Designing a minibinder against a Pseudomonas cupin protein

The target is a cupin type-2 domain-containing protein from Pseudomonas, and the sequence used may cover just one domain of it.

Target: MLCNNGIPHQKKNTGQTSGSNFSQQGHPDMPYRLLITAALIALTGNAVAQQASPTVESRVLLKSKTSWDGTPYIAYPKGQPELTVLKINIPANTALKWHSHPIPNAAYVASGEITVEKRDSNKEIRLKKGDALAERVDIVHRGKTGDTPVELIVFYAATEATPLSQ

Starting design: QNPPEPLSEERVSELVRAAEEASSPEEREEVAERIYKATDHLVQNPDQARRLARALEILVERGGIDEEDARLYIRVYRSRAERLEAAAQ

A model of the two together, with the target as the first chain:
Amino acid sequence: MLCNNGIPHQKKNTGQTSGSNFSQQGHPDMPYRLLITAALIALTGNAVAQQASPTVESRVLLKSKTSWDGTPYIAYPKGQPELTVLKINIPANTALKWHSHPIPNAAYVASGEITVEKRDSNKEIRLKKGDALAERVDIVHRGKTGDTPVELIVFYAATEATPLSQ
Amino acid sequence: QNPPEPLSEERVSELVRAAEEASSPEEREEVAERIYKATDHLVQNPDQARRLARALEILVERGGIDEEDARLYIRVYRSRAERLEAAAQ
């Protein structure tokens, strides 16, 4: 529960309209493209049967010495390690309480979207399914949802003596 | 993205002095908010972080501010100091 901020609710209007995407066109079409397509169909029939076998693939979702706002991480906390992974479900139209983390942590958006905002600046970041975030340590922030709920997986490089948030 | 700017010693000293000199509840709340906003800067010296936490403690002791907010930020600055000290070892 927020105690009493001055009331200027700032609508975080990050709507961006960009006309930078357009289709490439203008190549002359030739009526005999169907003949080429027919040959491709024969090849693609066999090519579908030749789909590559699954392989082990990996993709880096997050590798950073800095949090999302550019702040360098300082150090992992000292003490007995106690790795913690939370699954957090946040309903639509919800703003979490202002809080901070004393521990390096990373969030992954499993579904939905969320905005993370810092209390004491105009900085925020919007995340969608598949995004990973290097969260800021020792800053007052919160997550909030719009019209859709979000599911987060959050990893904390915690220790036995240190709370996940404060 | 642009990293936050370092918090200068001049700015820390100004905030500490302002906290010591604030004489009304309104002034104390205004100084507290300035110290809160300074959390968005890089604090690279544990002594600076502890002095800012102490400044907020002074404001809490004198009263008239939102103590829940102030205690949240006292913890933030103390945690930064501890992390900076740990990294220096």

The 89-residue binder meets a surface made mostly of loops. Its helix 4 lies along target Val137, Asp138 and Val140 and reaches Arg119 and Asp120. From helix 2, binder Asp40 forms salt bridges with target Lys118, Lys123 and Arg136. Nothing here is measured experimentally; all structures and binding effects are computational predictions. Each step is compared with the baseline, the best design so far.

1. R80Q replaces a helix 4 arginine that packs and hydrogen-bonds against target Asp138 while lying near target Arg136. The R80Q variant shows far better predicted binding and becomes the baseline. Glutamine keeps the Asp138 contacts, including a hydrogen bond to its backbone. The gain probably comes from removing a positive charge beside Arg136.

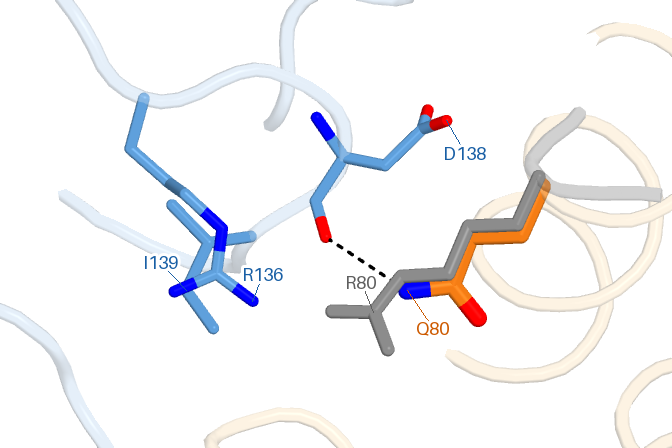
R80Q beside target Arg136, Asp138 and Ile139, with the old side chain gray, the new one orange and target residues blue. The close-ups each come from a single predicted structure, whose polar contacts are dashed; the description keeps to bonds found in a majority of the models.

2. H41Y changes a binder loop residue that only grazes target Arg136. Following H41Y, predicted binding is reduced, and histidine stays. Tyrosine makes no firmer contact, and neighboring binder Asp40 loses its salt bridge to Arg136. The larger ring may disturb that pairing indirectly.

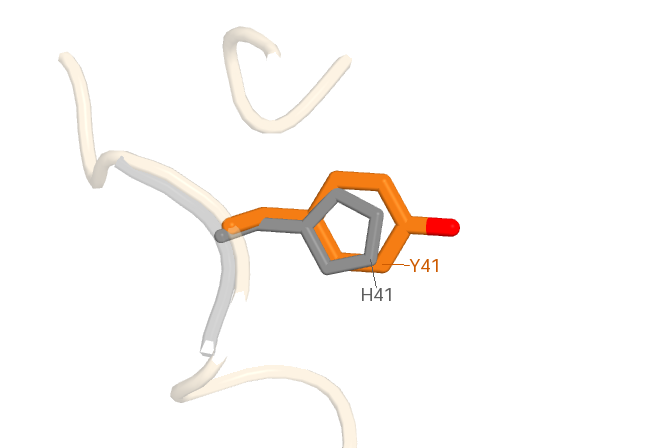
H41Y, with no target residue close enough to be drawn.

3. Q80M alters the binder glutamine that packs and hydrogen-bonds against target Asp138. The predicted interaction between the target and the Q80M variant is essentially unaffected, so the baseline stands. Methionine gives up the side-chain hydrogen bond but keeps the packing and the bond from its own backbone. Neutrality seems to matter more here than polarity.

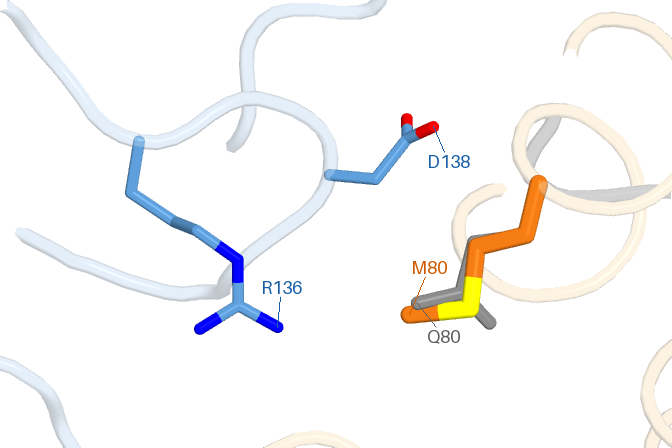
Q80M near target Arg136 and Asp138.

4. L72M exchanges a helix 4 leucine resting on target Trp98 and Val140. The L72M variant shows better predicted binding and is carried forward. Methionine touches the same two residues. A flexible nonpolar chain suits such a greasy patch, but the contacts do not explain the gain.

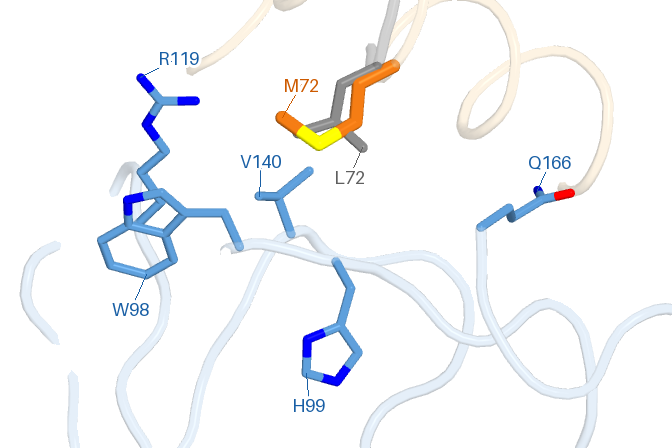
L72M among target Trp98, His99, Arg119, Val140 and Gln166.

5. Q1I+Y73I changes the binder's first residue, which has no lasting target contact, and a helix 4 tyrosine that hydrogen-bonds to target Asp120 and packs against it and Val140. Following Q1I+Y73I, predicted binding is about the same, and neither mutation is kept. Binder Ile1 reaches target Asp69, while Ile73 retains only Val140. Binder Tyr36 now leans on target Asp120. Gains may offset losses, but the two mutations cannot be judged separately.

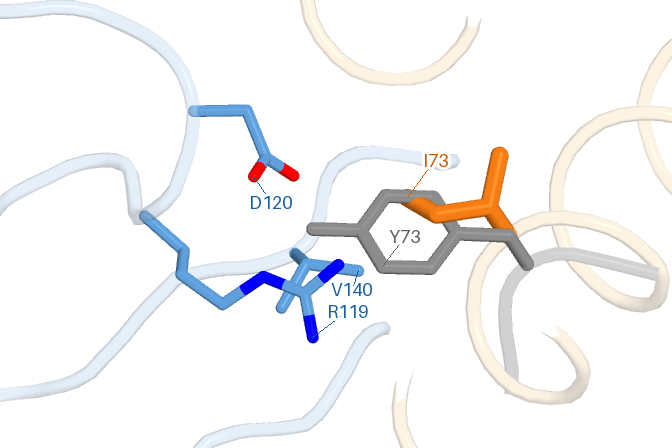
Y73I near target Arg119, Asp120 and Val140.

6. Y73M replaces the same binder tyrosine, spanning target Asp120 and Val140, on its own. The predicted interaction with the target suffers greatly, and Tyr73 remains. Methionine holds only Val140, and binder Asp40 loses its salt bridge to target Arg136. Isoleucine also lost Asp120 without an overall penalty, so the wider disturbance may contribute here.

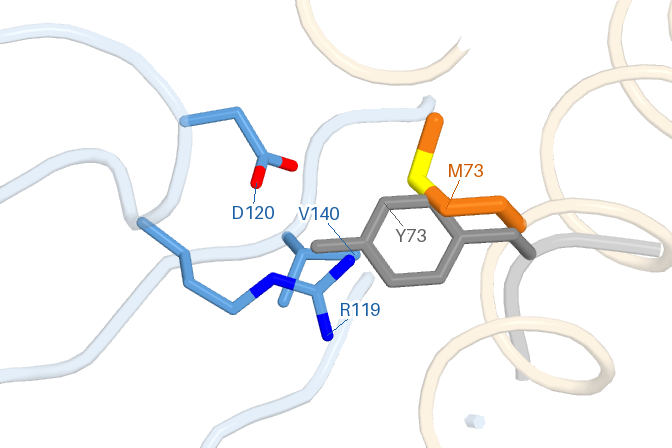
Y73M near target Arg119, Asp120 and Val140.

7. T39S+H41Q changes both neighbors of binder Asp40: Thr39, whose backbone hydrogen-bonds to target Arg136, and His41, which brushes that arginine. The T39S+H41Q variant shows better predicted binding and becomes the baseline. Both positions keep their contacts. Asp40 gains a backbone hydrogen bond to Arg136 while losing its bridge to target Lys123, and binder Gln1 and Pro4 settle against target Asp69. The pair may seat this segment better, though neither mutation can be credited alone.

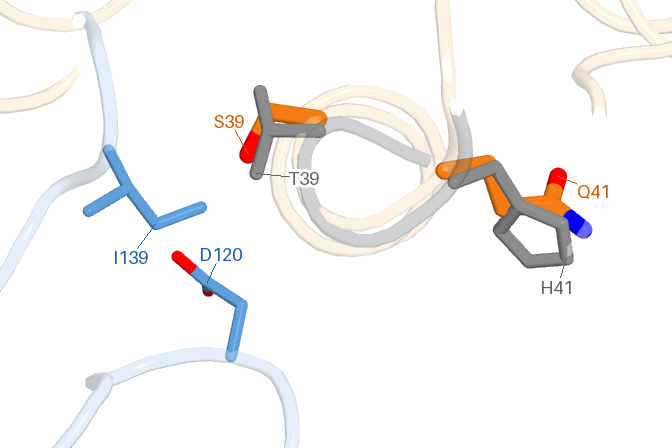
T39S+H41Q near target Asp120 and Ile139.

8. M72L restores leucine where binder methionine contacts target Trp98 and Val140. Following M72L, predicted binding is essentially unaltered, and methionine stays. Leucine covers the same patch. The advantage in step 4 therefore seems to depend on context, and either nonpolar residue serves in this baseline.

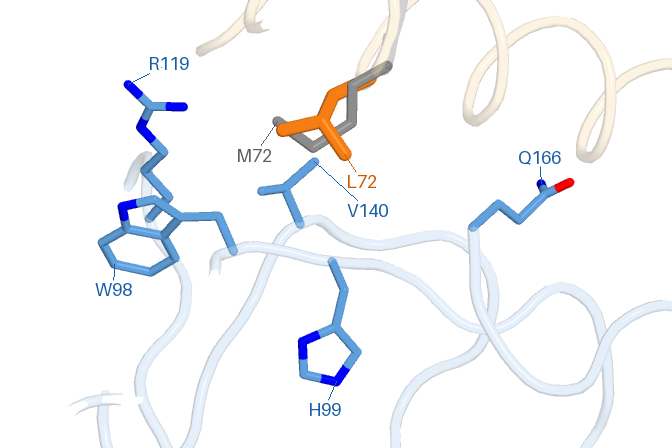
M72L among target Trp98, His99, Arg119, Val140 and Gln166.

9. R75T shortens a helix 4 residue that lies against Gln166, the last residue of the target chain. The predicted interaction is largely unaffected, and the mutation is not adopted. Threonine still touches Gln166, suggesting that this contact needs neither the length nor the charge of arginine.

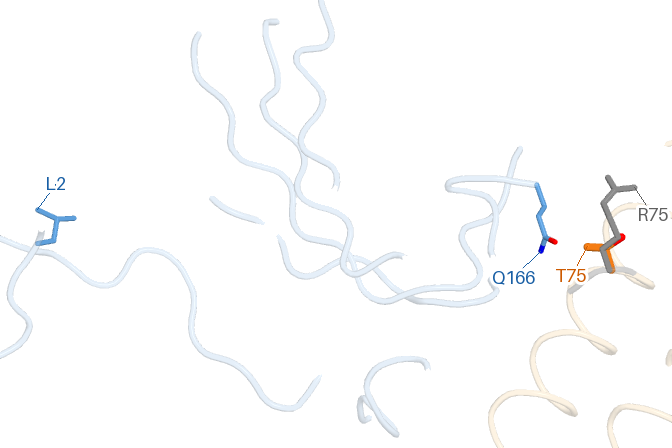
R75T near target Leu2 and Gln166.

10. Y73Q puts an amide in place of the binder ring that contacts target Asp120 and Val140. The Y73Q variant shows poorer predicted binding and is set aside. Glutamine hydrogen-bonds to target Arg119 instead and leaves both former partners, while binder Asp40 loses its backbone bond to target Arg136. The new polar contact apparently cannot replace the fit of tyrosine.

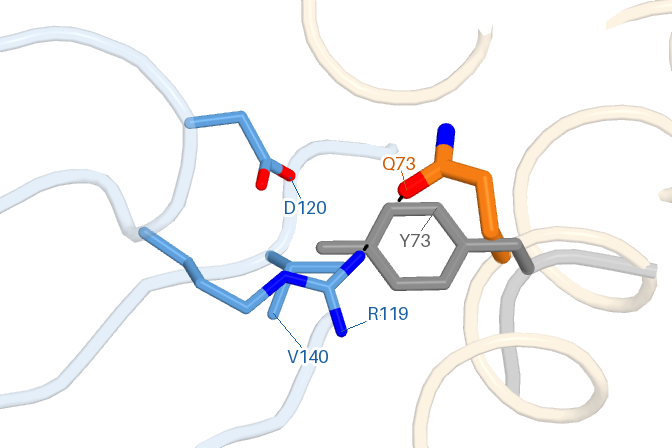
Y73Q near target Arg119, Asp120 and Val140.

11. S39N+D40K alters two helix 2 residues whose backbones hydrogen-bond to target Arg136; Asp40 also forms salt bridges with that arginine and target Lys118. Following S39N+D40K, predicted binding is sharply reduced, and the baseline holds. Binder Asn39 adds a hydrogen bond to the backbone of target Asp138, but Lys40 keeps only a contact with target Ser121. Reversing the charge beside two basic residues is the likely cause, although it is not tested alone.

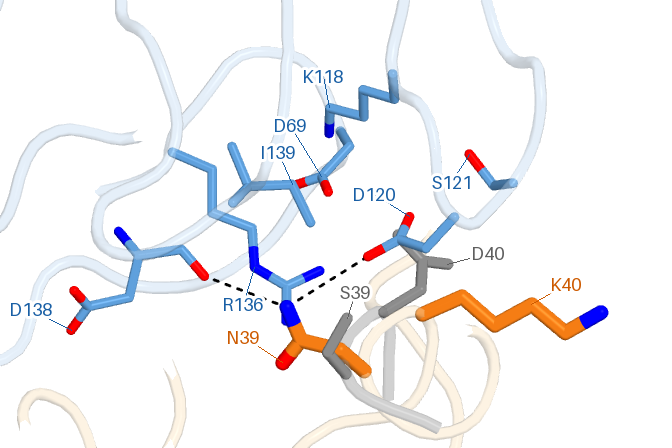
S39N+D40K among target Asp69, Lys118, Asp120, Ser121, Arg136 and Asp138.

12. D69N+Y73N replaces binder Asp69, which forms a salt bridge with target Arg119, and binder Tyr73, which contacts target Asp120 and Val140. The predicted interaction suffers, and both mutations are dropped. Asn69 packs against Arg119 and hydrogen-bonds to Asp120, while Asn73 scarcely reaches the partners of the tyrosine. The lost ion pair, the lost packing or both could be responsible.

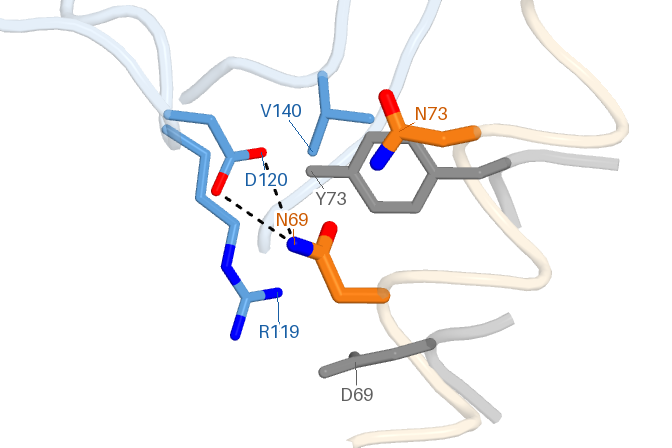
D69N+Y73N near target Arg119, Asp120 and Val140.

13. K37D reverses the charge of a helix 2 residue in faint contact with target Asp120. The K37D variant shows about the same predicted binding, so lysine stays. The new aspartate puts a like charge near Asp120 with no evident cost, perhaps because water screens charges at the edge of the interface.

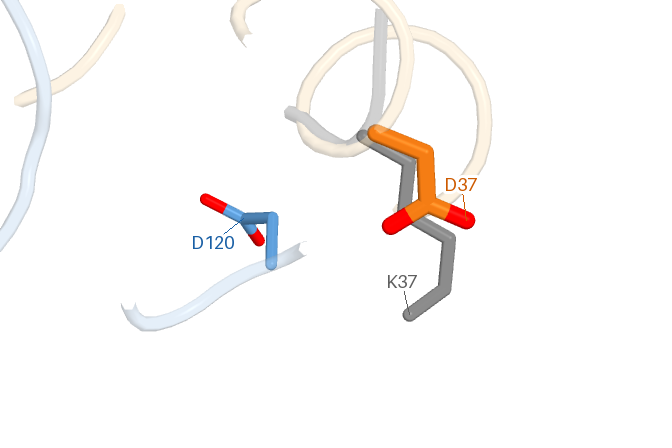
K37D near target Asp120.

14. Y73W enlarges the binder ring that hydrogen-bonds to target Asp120 and lies on Val140. Following Y73W, predicted binding is greatly reduced, and tyrosine is retained. Tryptophan preserves both interactions and adds packing against target Arg119, so the contacts do not account for the loss. The bulkier ring may fit with strain.

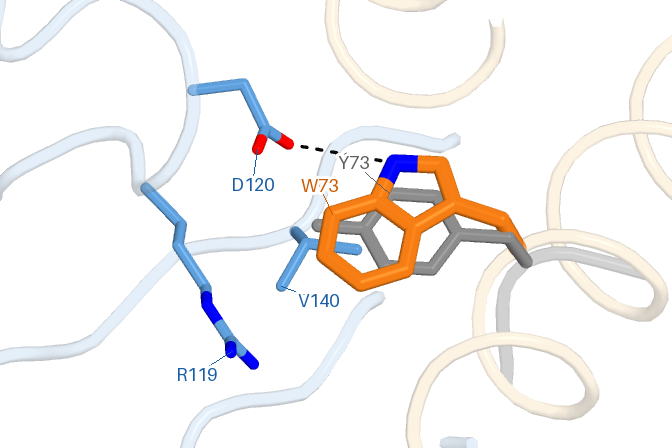
Y73W near target Arg119, Asp120 and Val140.

15. P4F replaces a proline near the binder's amino terminus that rests on target Asp69. The predicted interaction suffers, and the baseline is unchanged. Phenylalanine touches target Asp69 and Gly70, but binder Gln1 and Pro3 lose contacts along that loop. The rigidity of proline may help position this tail.

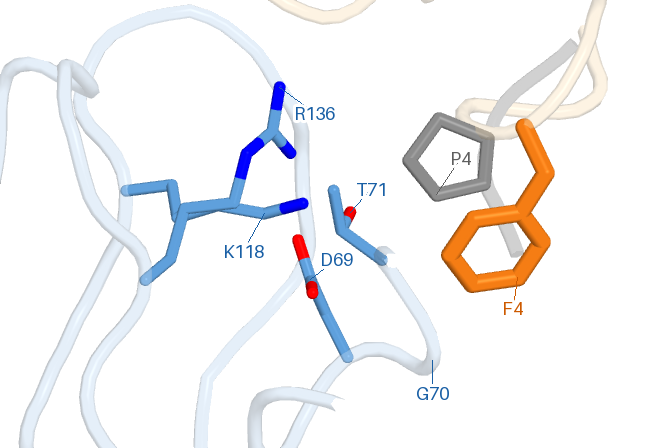
P4F near target Asp69, Gly70, Thr71, Lys118 and Arg136.

16. Q80N shortens the binder amide that packs and hydrogen-bonds against target Asp138. The Q80N variant shows essentially unchanged predicted binding, and glutamine is kept. Like methionine, asparagine retains the packing and the bond from its own backbone, again suggesting that the side-chain hydrogen bond is dispensable.

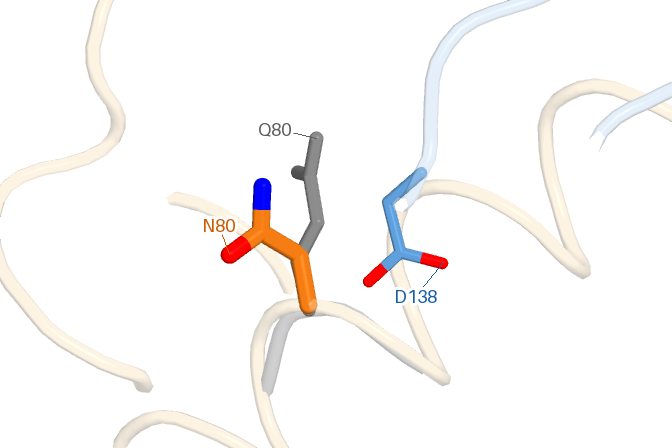
Q80N beside target Asp138.

17. Q80K places lysine where binder glutamine meets target Asp138. Following Q80K, predicted binding falls steeply, and the mutation is discarded. Lysine packs against Asp138 and hydrogen-bonds to its backbone, but forms no salt bridge and loses the bond from its own backbone. Both basic residues tried here fare far worse than glutamine, which points to positive charge as the liability.

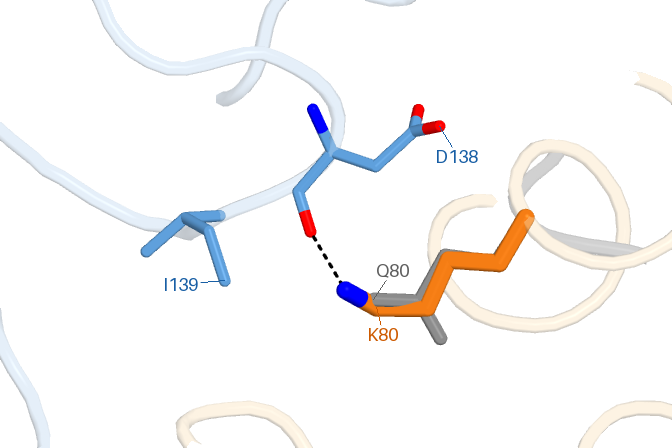
Q80K beside target Asp138 and Ile139.

18. L84I changes the branching of a helix 4 residue that packs against target Ile74. The predicted interaction is largely unaffected, and leucine stays. Isoleucine only skims Ile74, so this nonpolar contact probably contributes little.

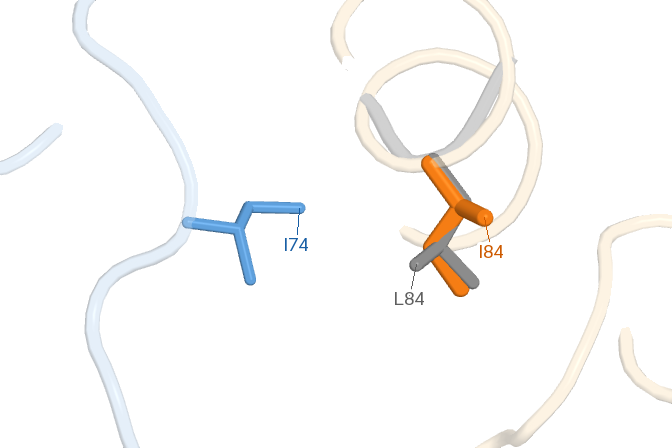
L84I beside target Ile74.

The best design is the baseline from step 7, carrying R80Q+L72M+T39S+H41Q. Its predicted binding is far better than that of the starting design, and its interface is modelled with confidence.

Final design: QNPPEPLSEERVSELVRAAEEASSPEEREEVAERIYKASDQLVQNPDQARRLARALEILVERGGIDEEDARMYIRVYRSQAERLEAAAQ

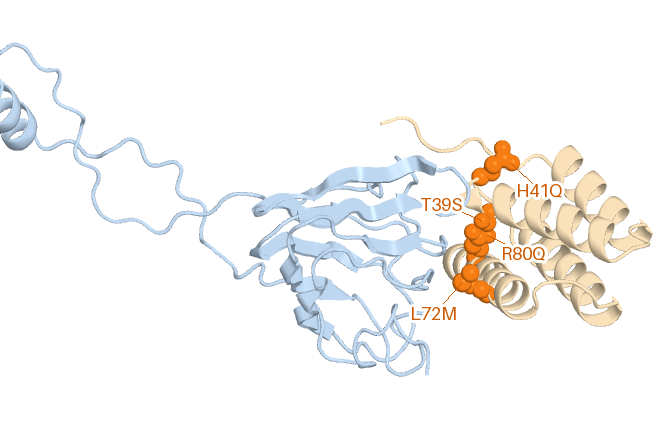
The final complex, with the target pale blue, the binder pale orange and the side chains that differ from the start as orange spheres.

The predictions favor a binder that lays helix 4 across target Trp98, Asp138 and Val140 and anchors helix 2 at target Arg136. Binder position 80 prefers a neutral side chain, whether glutamine, asparagine or methionine, while binder Ser79 and Arg83 supply a hydrogen bond and a salt bridge to target Asp138. Position 72 takes methionine or leucine. Tyrosine is the safest choice at 73, where isoleucine matches it only alongside a second mutation.

Aspartates at binder positions 40 and 69 complement the target's Lys118, Arg136 and Arg119, although each is replaced only as part of a double mutation. Ser39 and Gln41 are favored as a pair, and positions 37, 75 and 84 tolerate the changes tried. The predictions argue against positive charge at 80 and probably at 40, against tyrosine at 41 or phenylalanine at 4, and against methionine, glutamine or tryptophan at 73.